# Tuning a minibinder against a HigB family toxin

The starting design was a 63-residue minibinder set against a helical surface of its target, a type II toxin-antitoxin system HigB family toxin from Hymenobacter. All complexes described here were modeled, and all outcomes were predicted from those models rather than measured.

Target sequence: MNVLKQKTIRDYAIEHQDVAKEIWEVYKDMKAASWSNAADVKAYDPSATHVGNNRWVFNLLRNRYRLIVKVDYSKLPEFTGQIFIRFIGTHAEYDRISDISNL

Starting binder sequence: MSREMRRDLRIIKKMAKNPLFVEMAEFEVEELMDENEGDPEVMRALKKLKKFVEKMKRKHASQ

The predicted pose of the binder on its target:
């Protein structure tokens, strides 16, 4: 799928080296993915949480970090789909988000 | 070449010097080469950067 604003997570990995390898792995997986529905996202990561409006929350480095993406699902062959990086931060920063479904 | 591209090449070069990021740097160079096949100036810079990343990857593997 096309990953938009990927430089956000690249720059985060440079500043937070403990989570860098896992950021890299999830980025590669998203680039290679063709998620056509919510079930495909859950199959990729059973711990992923849909928080409304096609926003998905991933846990990184166990529970220390959260990644929020917006998924425009794939509809092949016409649309490869896209994943838009909306947020990356610590568990504490995530807990302070007031309108997560509209990130 | 654009200011954004020059910044990205500098970041990738810095990433390649760190064993933690060298594989990410390699991947980003290859993606940029695919995206910029039609721009000879950018492709020359990316080919130089690719050689540097490969050198760094070998250096890290020997340590």
């Amino acid at each position: 799928m096309n990953v938009l604003k990927q430089k956000t997570i690249r720059d985060y990995a440079i500043e937070h080296q403990d989570v860098a390898k896992e950021i890299w792995e999830v980025y590669k997986d998203m680039k290679a993915a063709s998620w056509s529905n919510a079930a495909d996202v859950k199959a990729y990561d059973p711990s992923a949480t849909h928080v409304g409006n096609n926003r998905w929350v991933f846990n990184l480095l166990r529970n220390r970090y959260r990644l929020i993406v917006k998924v425009d699902y794939s509809k092949l062959p016409e649309f490869t789909g896209q994943i838009f990086i909306r947020f990356i931060g610590t568990h504490a920063e995530y807990d302070r988000i007031s309108d997560i479904s509209n990130l | 070449m654009s200011r954004e591209m020059r910044r990205d090449l500098r970041i990738i070069k810095k990433m390649a010097k760190n064993p933690l990021f060298v594989e990410m740097a390699e991947f980003e160079v290859e993606e940029l080469m695919d995206e910029n096949e039609g721009d000879p100036e950018v492709m020359r810079a990316l080919k130089k950067l690719k050689k540097f990343v490969e050198k760094m990857k070998r250096k890290h593997a020997s340590q």

The binder met the target with two helices and the loop between them. On its first helix, Glu4 formed a salt bridge with target Lys7, and Asp8 paired with target Lys7 and Arg10. Binder Ile11 and Met15 rested against that arginine, with Met15 also reaching target Ile14, while binder Arg7 brought a like charge close to it.

In the loop, Leu20 lay against target Gln17 and Ala20, and Phe21 covered those residues along with target Ala13 and Ile14. On the second helix, Met24 and Phe27 met target Trp24, and Phe27 also touched target Tyr27. Binder Glu28 paired with target Arg10, while Glu31 made a hydrogen bond to target Tyr27 and a salt bridge with target Lys31.

Each round made one substitution in the template, meaning the best design up to that point.

## Round 1: Phe21 to Asp

Changing binder Phe21 to Asp was predicted to impair binding. The phenyl ring had covered target Ala13, Ile14, Gln17 and Ala20, whereas the variant could not be placed reliably on the target. A short, charged side chain is probably a poor match for this largely nonpolar patch. The starting design remained the template.

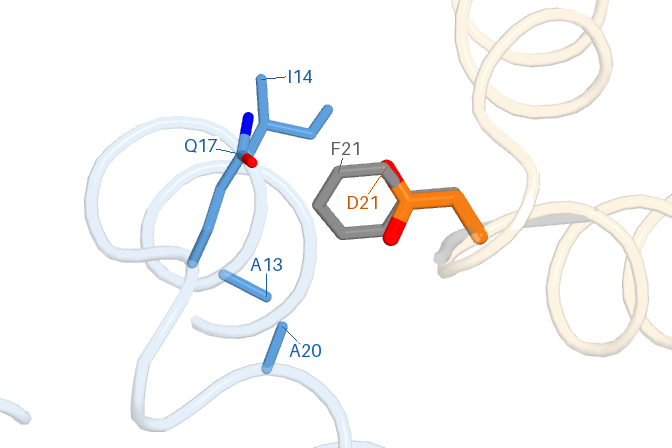
Binder Phe21 (gray) to Asp (orange), with the variant laid onto the earlier design's pose and target Ala13, Ile14, Gln17 and Ala20 in blue. Here and below, any dashes link polar atoms that lie close in one sampled model; the text follows the consensus of the predictions, so the two can differ.

## Round 2: Ile12 to Tyr

The substitution of binder Ile12 to Tyr was computed to be strongly favorable. Isoleucine at this first-helix position had made no lasting contact, but tyrosine lay against target Arg10 and hydrogen-bonded to it. Binder Glu28 gave up its salt bridge to that arginine and gained packing and a hydrogen bond with target Tyr27, while binder Glu31 lost its own hydrogen bond to Tyr27.

Tyrosine plausibly suits an arginine because it offers both a flat surface and a polar tip, though the rearrangement may also have contributed. This variant became the template.

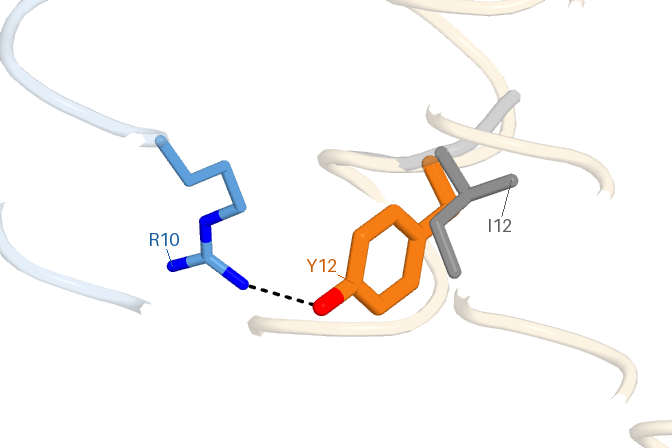
Binder Ile12 to Tyr, shown with target Arg10.

## Round 3: Ile11 to Gln

Binder Ile11 to Gln was predicted to impair binding severely. Isoleucine had leaned on target Arg10 from the first helix, and glutamine touched target Ile14 instead. Binder Arg7 no longer sat near the like charge of Arg10, but any relief was evidently too small. Nonpolar support for the target arginine seems to have mattered more, and Ile11 stayed.

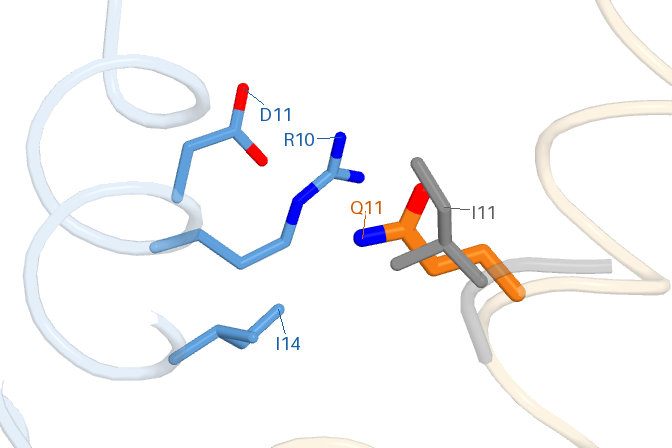
Binder Ile11 to Gln, with target Arg10, Asp11 and Ile14.

## Round 4: Phe21 to His

Changing binder Phe21 to His was computed to be roughly neutral. Histidine left the patch formed by target Ala13, Ile14, Gln17 and Ala20 and settled against target Trp24. Binder Met24 gained contact with target Tyr27, while binder Phe27 lost touch with Trp24. These gains and losses may have canceled out, and the template kept Phe21.

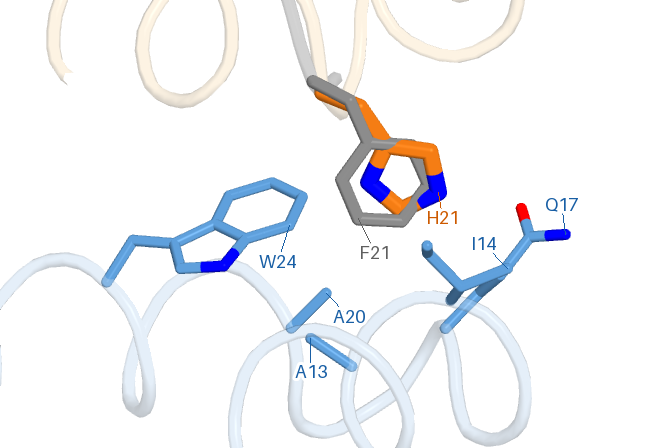
Binder Phe21 to His, with target Ala13, Ile14, Gln17, Ala20 and Trp24.

## Round 5: Phe21 to Tyr

The substitution of binder Phe21 to Tyr was computed to be highly unfavorable. The template's ring had rested on target Ala13, Ile14, Gln17 and Ala20, but the variant gave no dependable arrangement. The added hydroxyl may have been too long for the site or costly to bury, although there were no reliable contacts to confirm either idea. The template was unchanged.

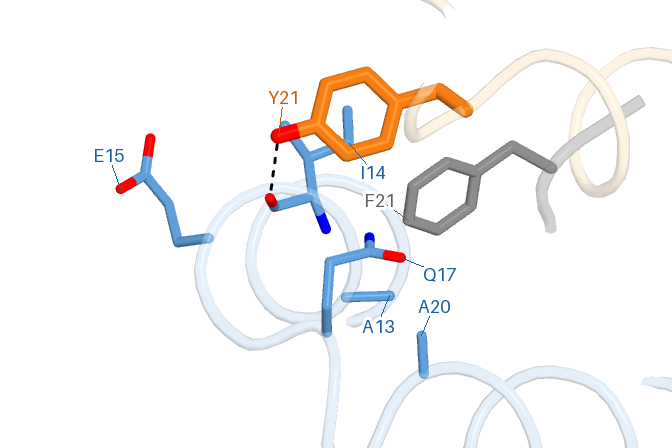
Binder Phe21 to Tyr, with target Ala13, Ile14, Glu15, Gln17 and Ala20.

## Round 6: Tyr12 to Pro

Binder Tyr12 to Pro was predicted to impair binding greatly. It removed the side chain that had packed against and hydrogen-bonded to target Arg10, and the binder's placement became uncertain. Proline also lacks the backbone amide hydrogen that a helix relies on, so it may have distorted the first helix as well. Tyr12 was retained.

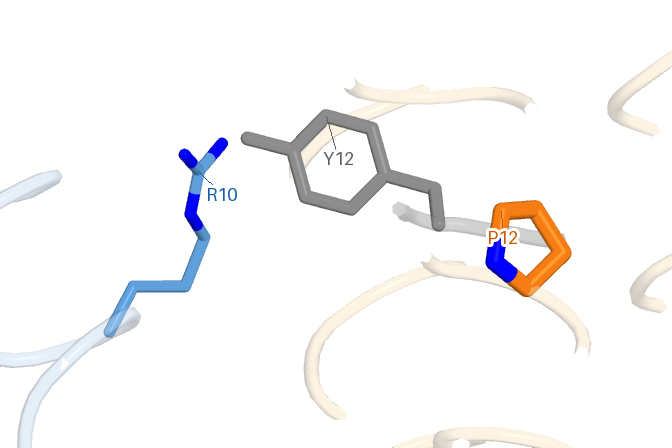
Binder Tyr12 to Pro, overlaid on the earlier design's pose, with target Arg10.

## Round 7: Glu31 to Trp

Changing binder Glu31 to Trp was computed to be strongly unfavorable. Glutamate on the second helix had formed a salt bridge with target Lys31, and tryptophan merely lay against the lysine. A large aromatic surface apparently could not make up for the missing complementary charge, so the substitution was dropped.

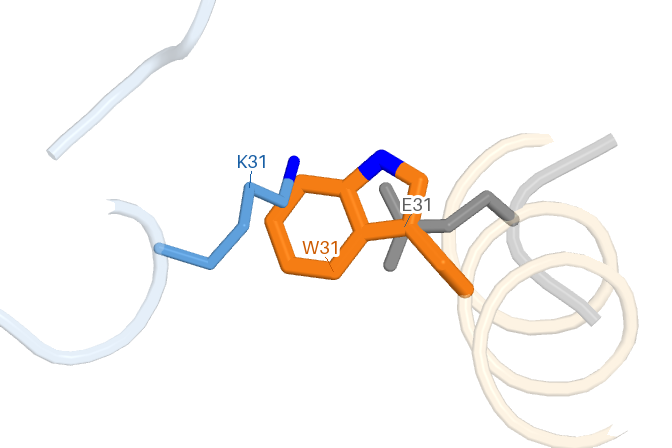
Binder Glu31 to Trp, shown with target Lys31.

## Round 8: Phe21 to Leu

Binder Phe21 to Leu was predicted to improve binding. Leucine kept the packing on target Ala13 and Ile14 but let go of Gln17 and Ala20, and binder Leu20 also drew back from those two. New hydrogen bonds joined binder Asn18 to target Gln17 and binder Glu23 to target Trp24.

A smaller nonpolar side chain may have covered the hydrophobic part of the patch while letting nearby polar groups find partners. The design carrying Tyr12 and Leu21 became the template.

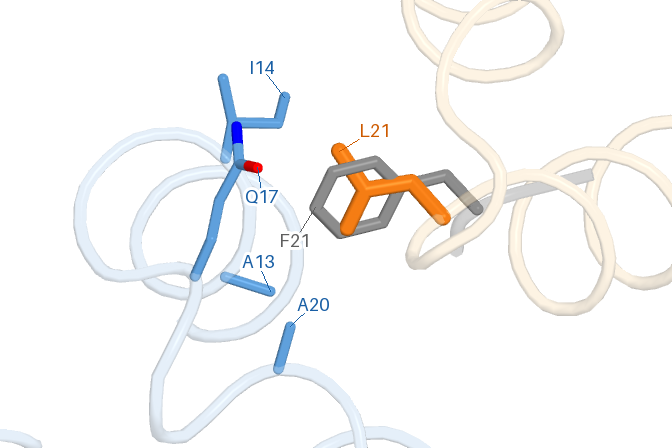
Binder Phe21 to Leu, with target Ala13, Ile14, Gln17 and Ala20.

## Round 9: Glu28 to Ser

The substitution of binder Glu28 to Ser was predicted to impair binding sharply. Glutamate had hydrogen-bonded to target Gln6 and Tyr27 and packed against the latter, while serine held no consistent contact. Binder Glu31 took over the interactions with Tyr27, but target Trp24 lost its hydrogen bond to binder Glu23 and its packing with binder Phe27. Serine was probably too short to reach across from the second helix, and Glu28 stayed.

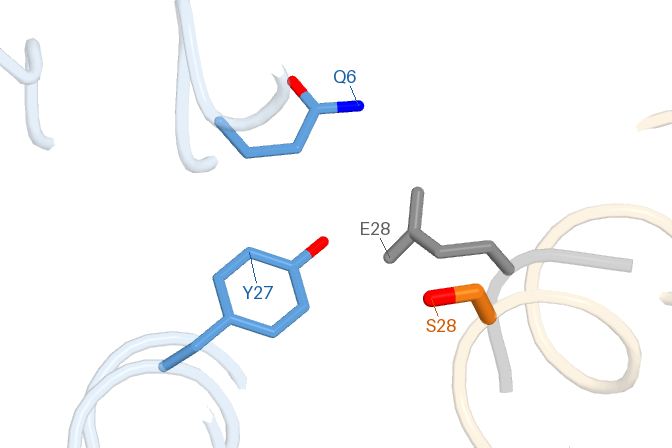
Binder Glu28 to Ser, with target Gln6 and Tyr27.

## Round 10: Phe27 to Asp

Binder Phe27 to Asp was computed to be very unfavorable. From the second helix, the ring had contacted target Trp24, Tyr27 and Lys31, and without it no convincing complex emerged. Aspartate might in principle pair with the lysine, but it likely offered too little surface to the aromatic residues and was costly to strip of water. The template kept Phe27.

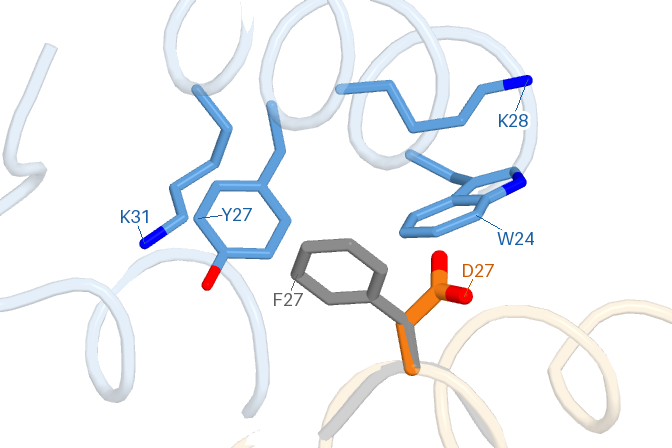
Binder Phe27 to Asp, overlaid on the earlier design's pose, with target Trp24, Tyr27, Lys28 and Lys31.

## Round 11: Leu20 to Thr

Changing binder Leu20 to Thr was predicted to impair binding. In this template, leucine only grazed target Gln17 and Ala20, and threonine brushed them and target Lys21 just as lightly. The contacts did not explain the result, though a side chain branched close to the backbone might have altered the loop's shape. Leu20 was kept.

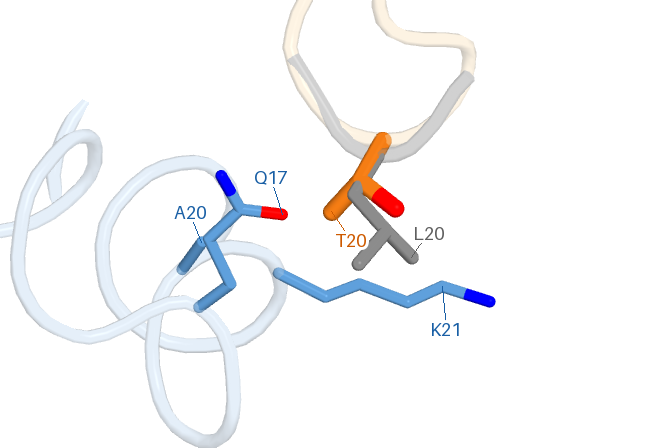
Binder Leu20 to Thr, with target Gln17, Ala20 and Lys21.

## Round 12: Met15 to Tyr

The substitution of binder Met15 to Tyr was computed to be strongly unfavorable. Methionine on the first helix had spanned target Arg10 and Ile14, while tyrosine reached only Ile14. Binder Asp8 gained packing on target Lys7, as did binder Leu20 on target Ala20, but binder Leu21 lost target Ala13 and binder Glu28 lost target Tyr27. The rigid ring may have shifted the binder where flexible methionine had fitted, and the template stood.

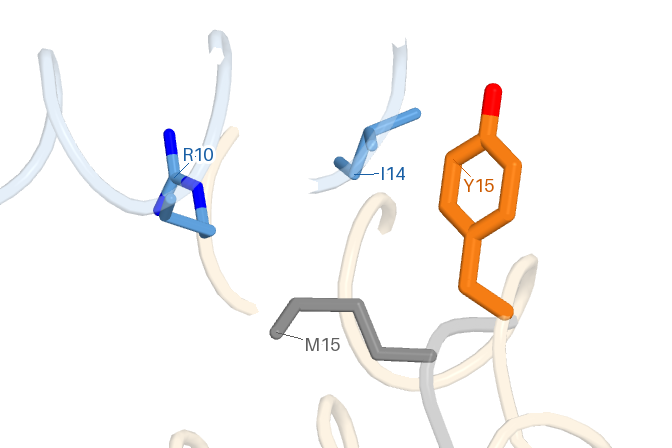
Binder Met15 to Tyr, with target Arg10 and Ile14.

## Round 13: Asp8 to Ala

Binder Asp8 to Ala was predicted to impair binding severely. Aspartate had formed salt bridges with target Lys7 and Arg10, and the alanine variant had no well-defined position on the target. Since alanine generally suits a helix, the loss of charge pairing is a likelier cause than damage to the fold. Asp8 remained.

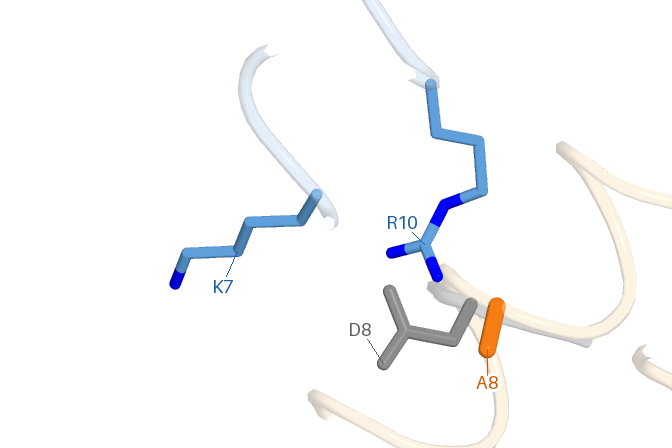
Binder Asp8 to Ala, with target Lys7 and Arg10.

## Round 14: Met24 to Tyr

Changing binder Met24 to Tyr was computed to be unfavorable. Tyrosine preserved methionine's packing on target Arg10, Trp24 and Tyr27, added target Ala13, and hydrogen-bonded to the backbone of Arg10. However, its second-helix neighbor Glu23 lost the hydrogen bond to target Trp24. That loss, or the strain of fitting a ring here, may have outweighed the added contacts. The template kept Met24.

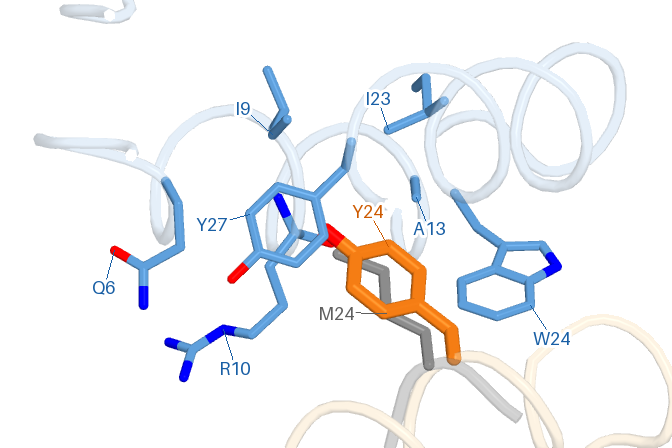
Binder Met24 to Tyr, with target residues including Arg10, Ala13, Trp24 and Tyr27.

## Round 15: Phe27 to Gln

The substitution of binder Phe27 to Gln was predicted to impair binding greatly. Phenylalanine had sat against target Trp24, Tyr27 and Lys31, whereas the variant could not be positioned with any certainty. Glutamine is uncharged, which suggests that the earlier aspartate result involved the loss of the nonpolar ring as well as any effect of charge. The variant was set aside.

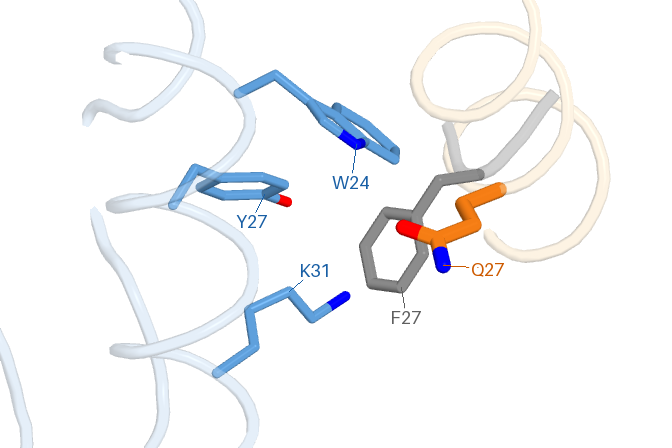
Binder Phe27 to Gln, with target Trp24, Tyr27 and Lys31.

## Round 16: Phe27 to His

Binder Phe27 to His was computed to be highly unfavorable. Histidine still met target Trp24 and Tyr27 but no longer reached Lys31. Binder Glu28 also lost its packing on Tyr27, while binder Met24 picked up target Ile23. A smaller, more polar ring seemed able to hold the binder in place without matching what phenylalanine provided, so Phe27 stayed.

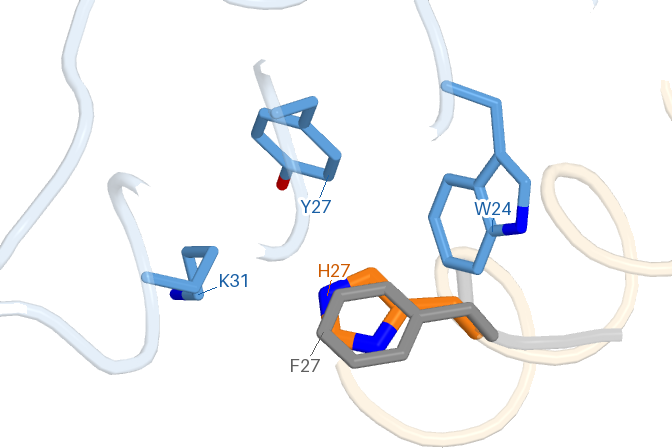
Binder Phe27 to His, with target Trp24, Tyr27 and Lys31.

## Round 17: Glu23 to Val

Changing binder Glu23 to Val was predicted to impair binding by a wide margin. Glutamate had lain against target Trp24 and hydrogen-bonded to it, and the variant yielded no trustworthy model of the complex. Valine's side chain cannot accept a hydrogen bond and is less suited to a helix, and either could have contributed. The template was unchanged.

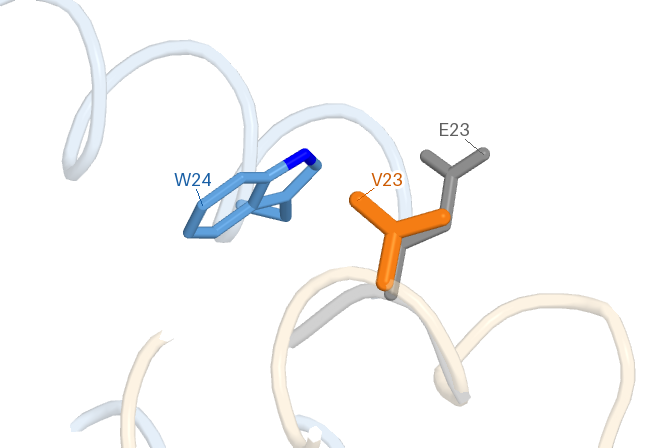
Binder Glu23 to Val, shown with target Trp24.

## The final design and what the target wants

The best design was the template from round 8, which carried Ile12 to Tyr and Phe21 to Leu. It was predicted to bind far better than the starting design, and its interface was modeled with confidence.

Final binder sequence: MSREMRRDLRIYKKMAKNPLLVEMAEFEVEELMDENEGDPEVMRALKKLKKFVEKMKRKHASQ

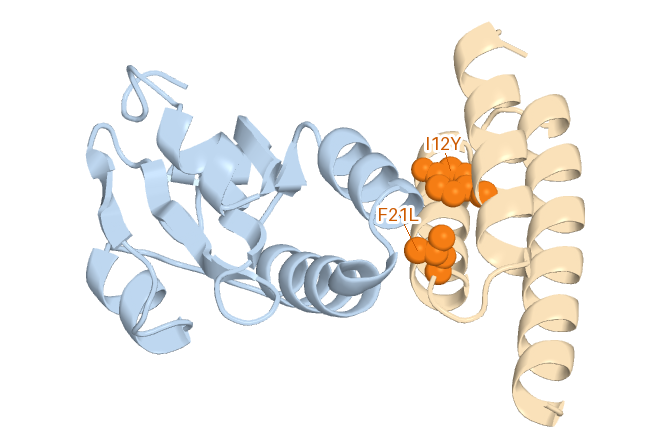
The whole final complex, with the target in pale blue, the binder in pale orange, and the substituted side chains Tyr12 and Leu21 as orange spheres.

Along the binder's first helix, the predictions favored surrounding target Arg10 with complementary chemistry. That meant an acid at position 8, which also paired with target Lys7, nonpolar isoleucine at 11, a hydrogen-bonding aromatic ring at 12 and flexible methionine at 15. In the loop, they favored leucine at 21 against target Ala13 and Ile14, and leucine over threonine at 20.

Along the second helix, they favored methionine at 24 and phenylalanine at 27 against target Trp24 and Tyr27. Glutamates framed this nonpolar center, with binder position 23 reaching target Trp24, position 28 reaching target Gln6 and Tyr27, and position 31 pairing with target Lys31.

The predictions argued against removing the acids at binder positions 8, 23, 28 and 31, and against polar replacements at 11 or 27, proline at 12, and aspartate or tyrosine at 21. Larger aromatic side chains were also disfavored at 15, 24 and 31, where the existing residues already had partners. An added ring was predicted to help only at position 12, where the original side chain had no steady hold on the target.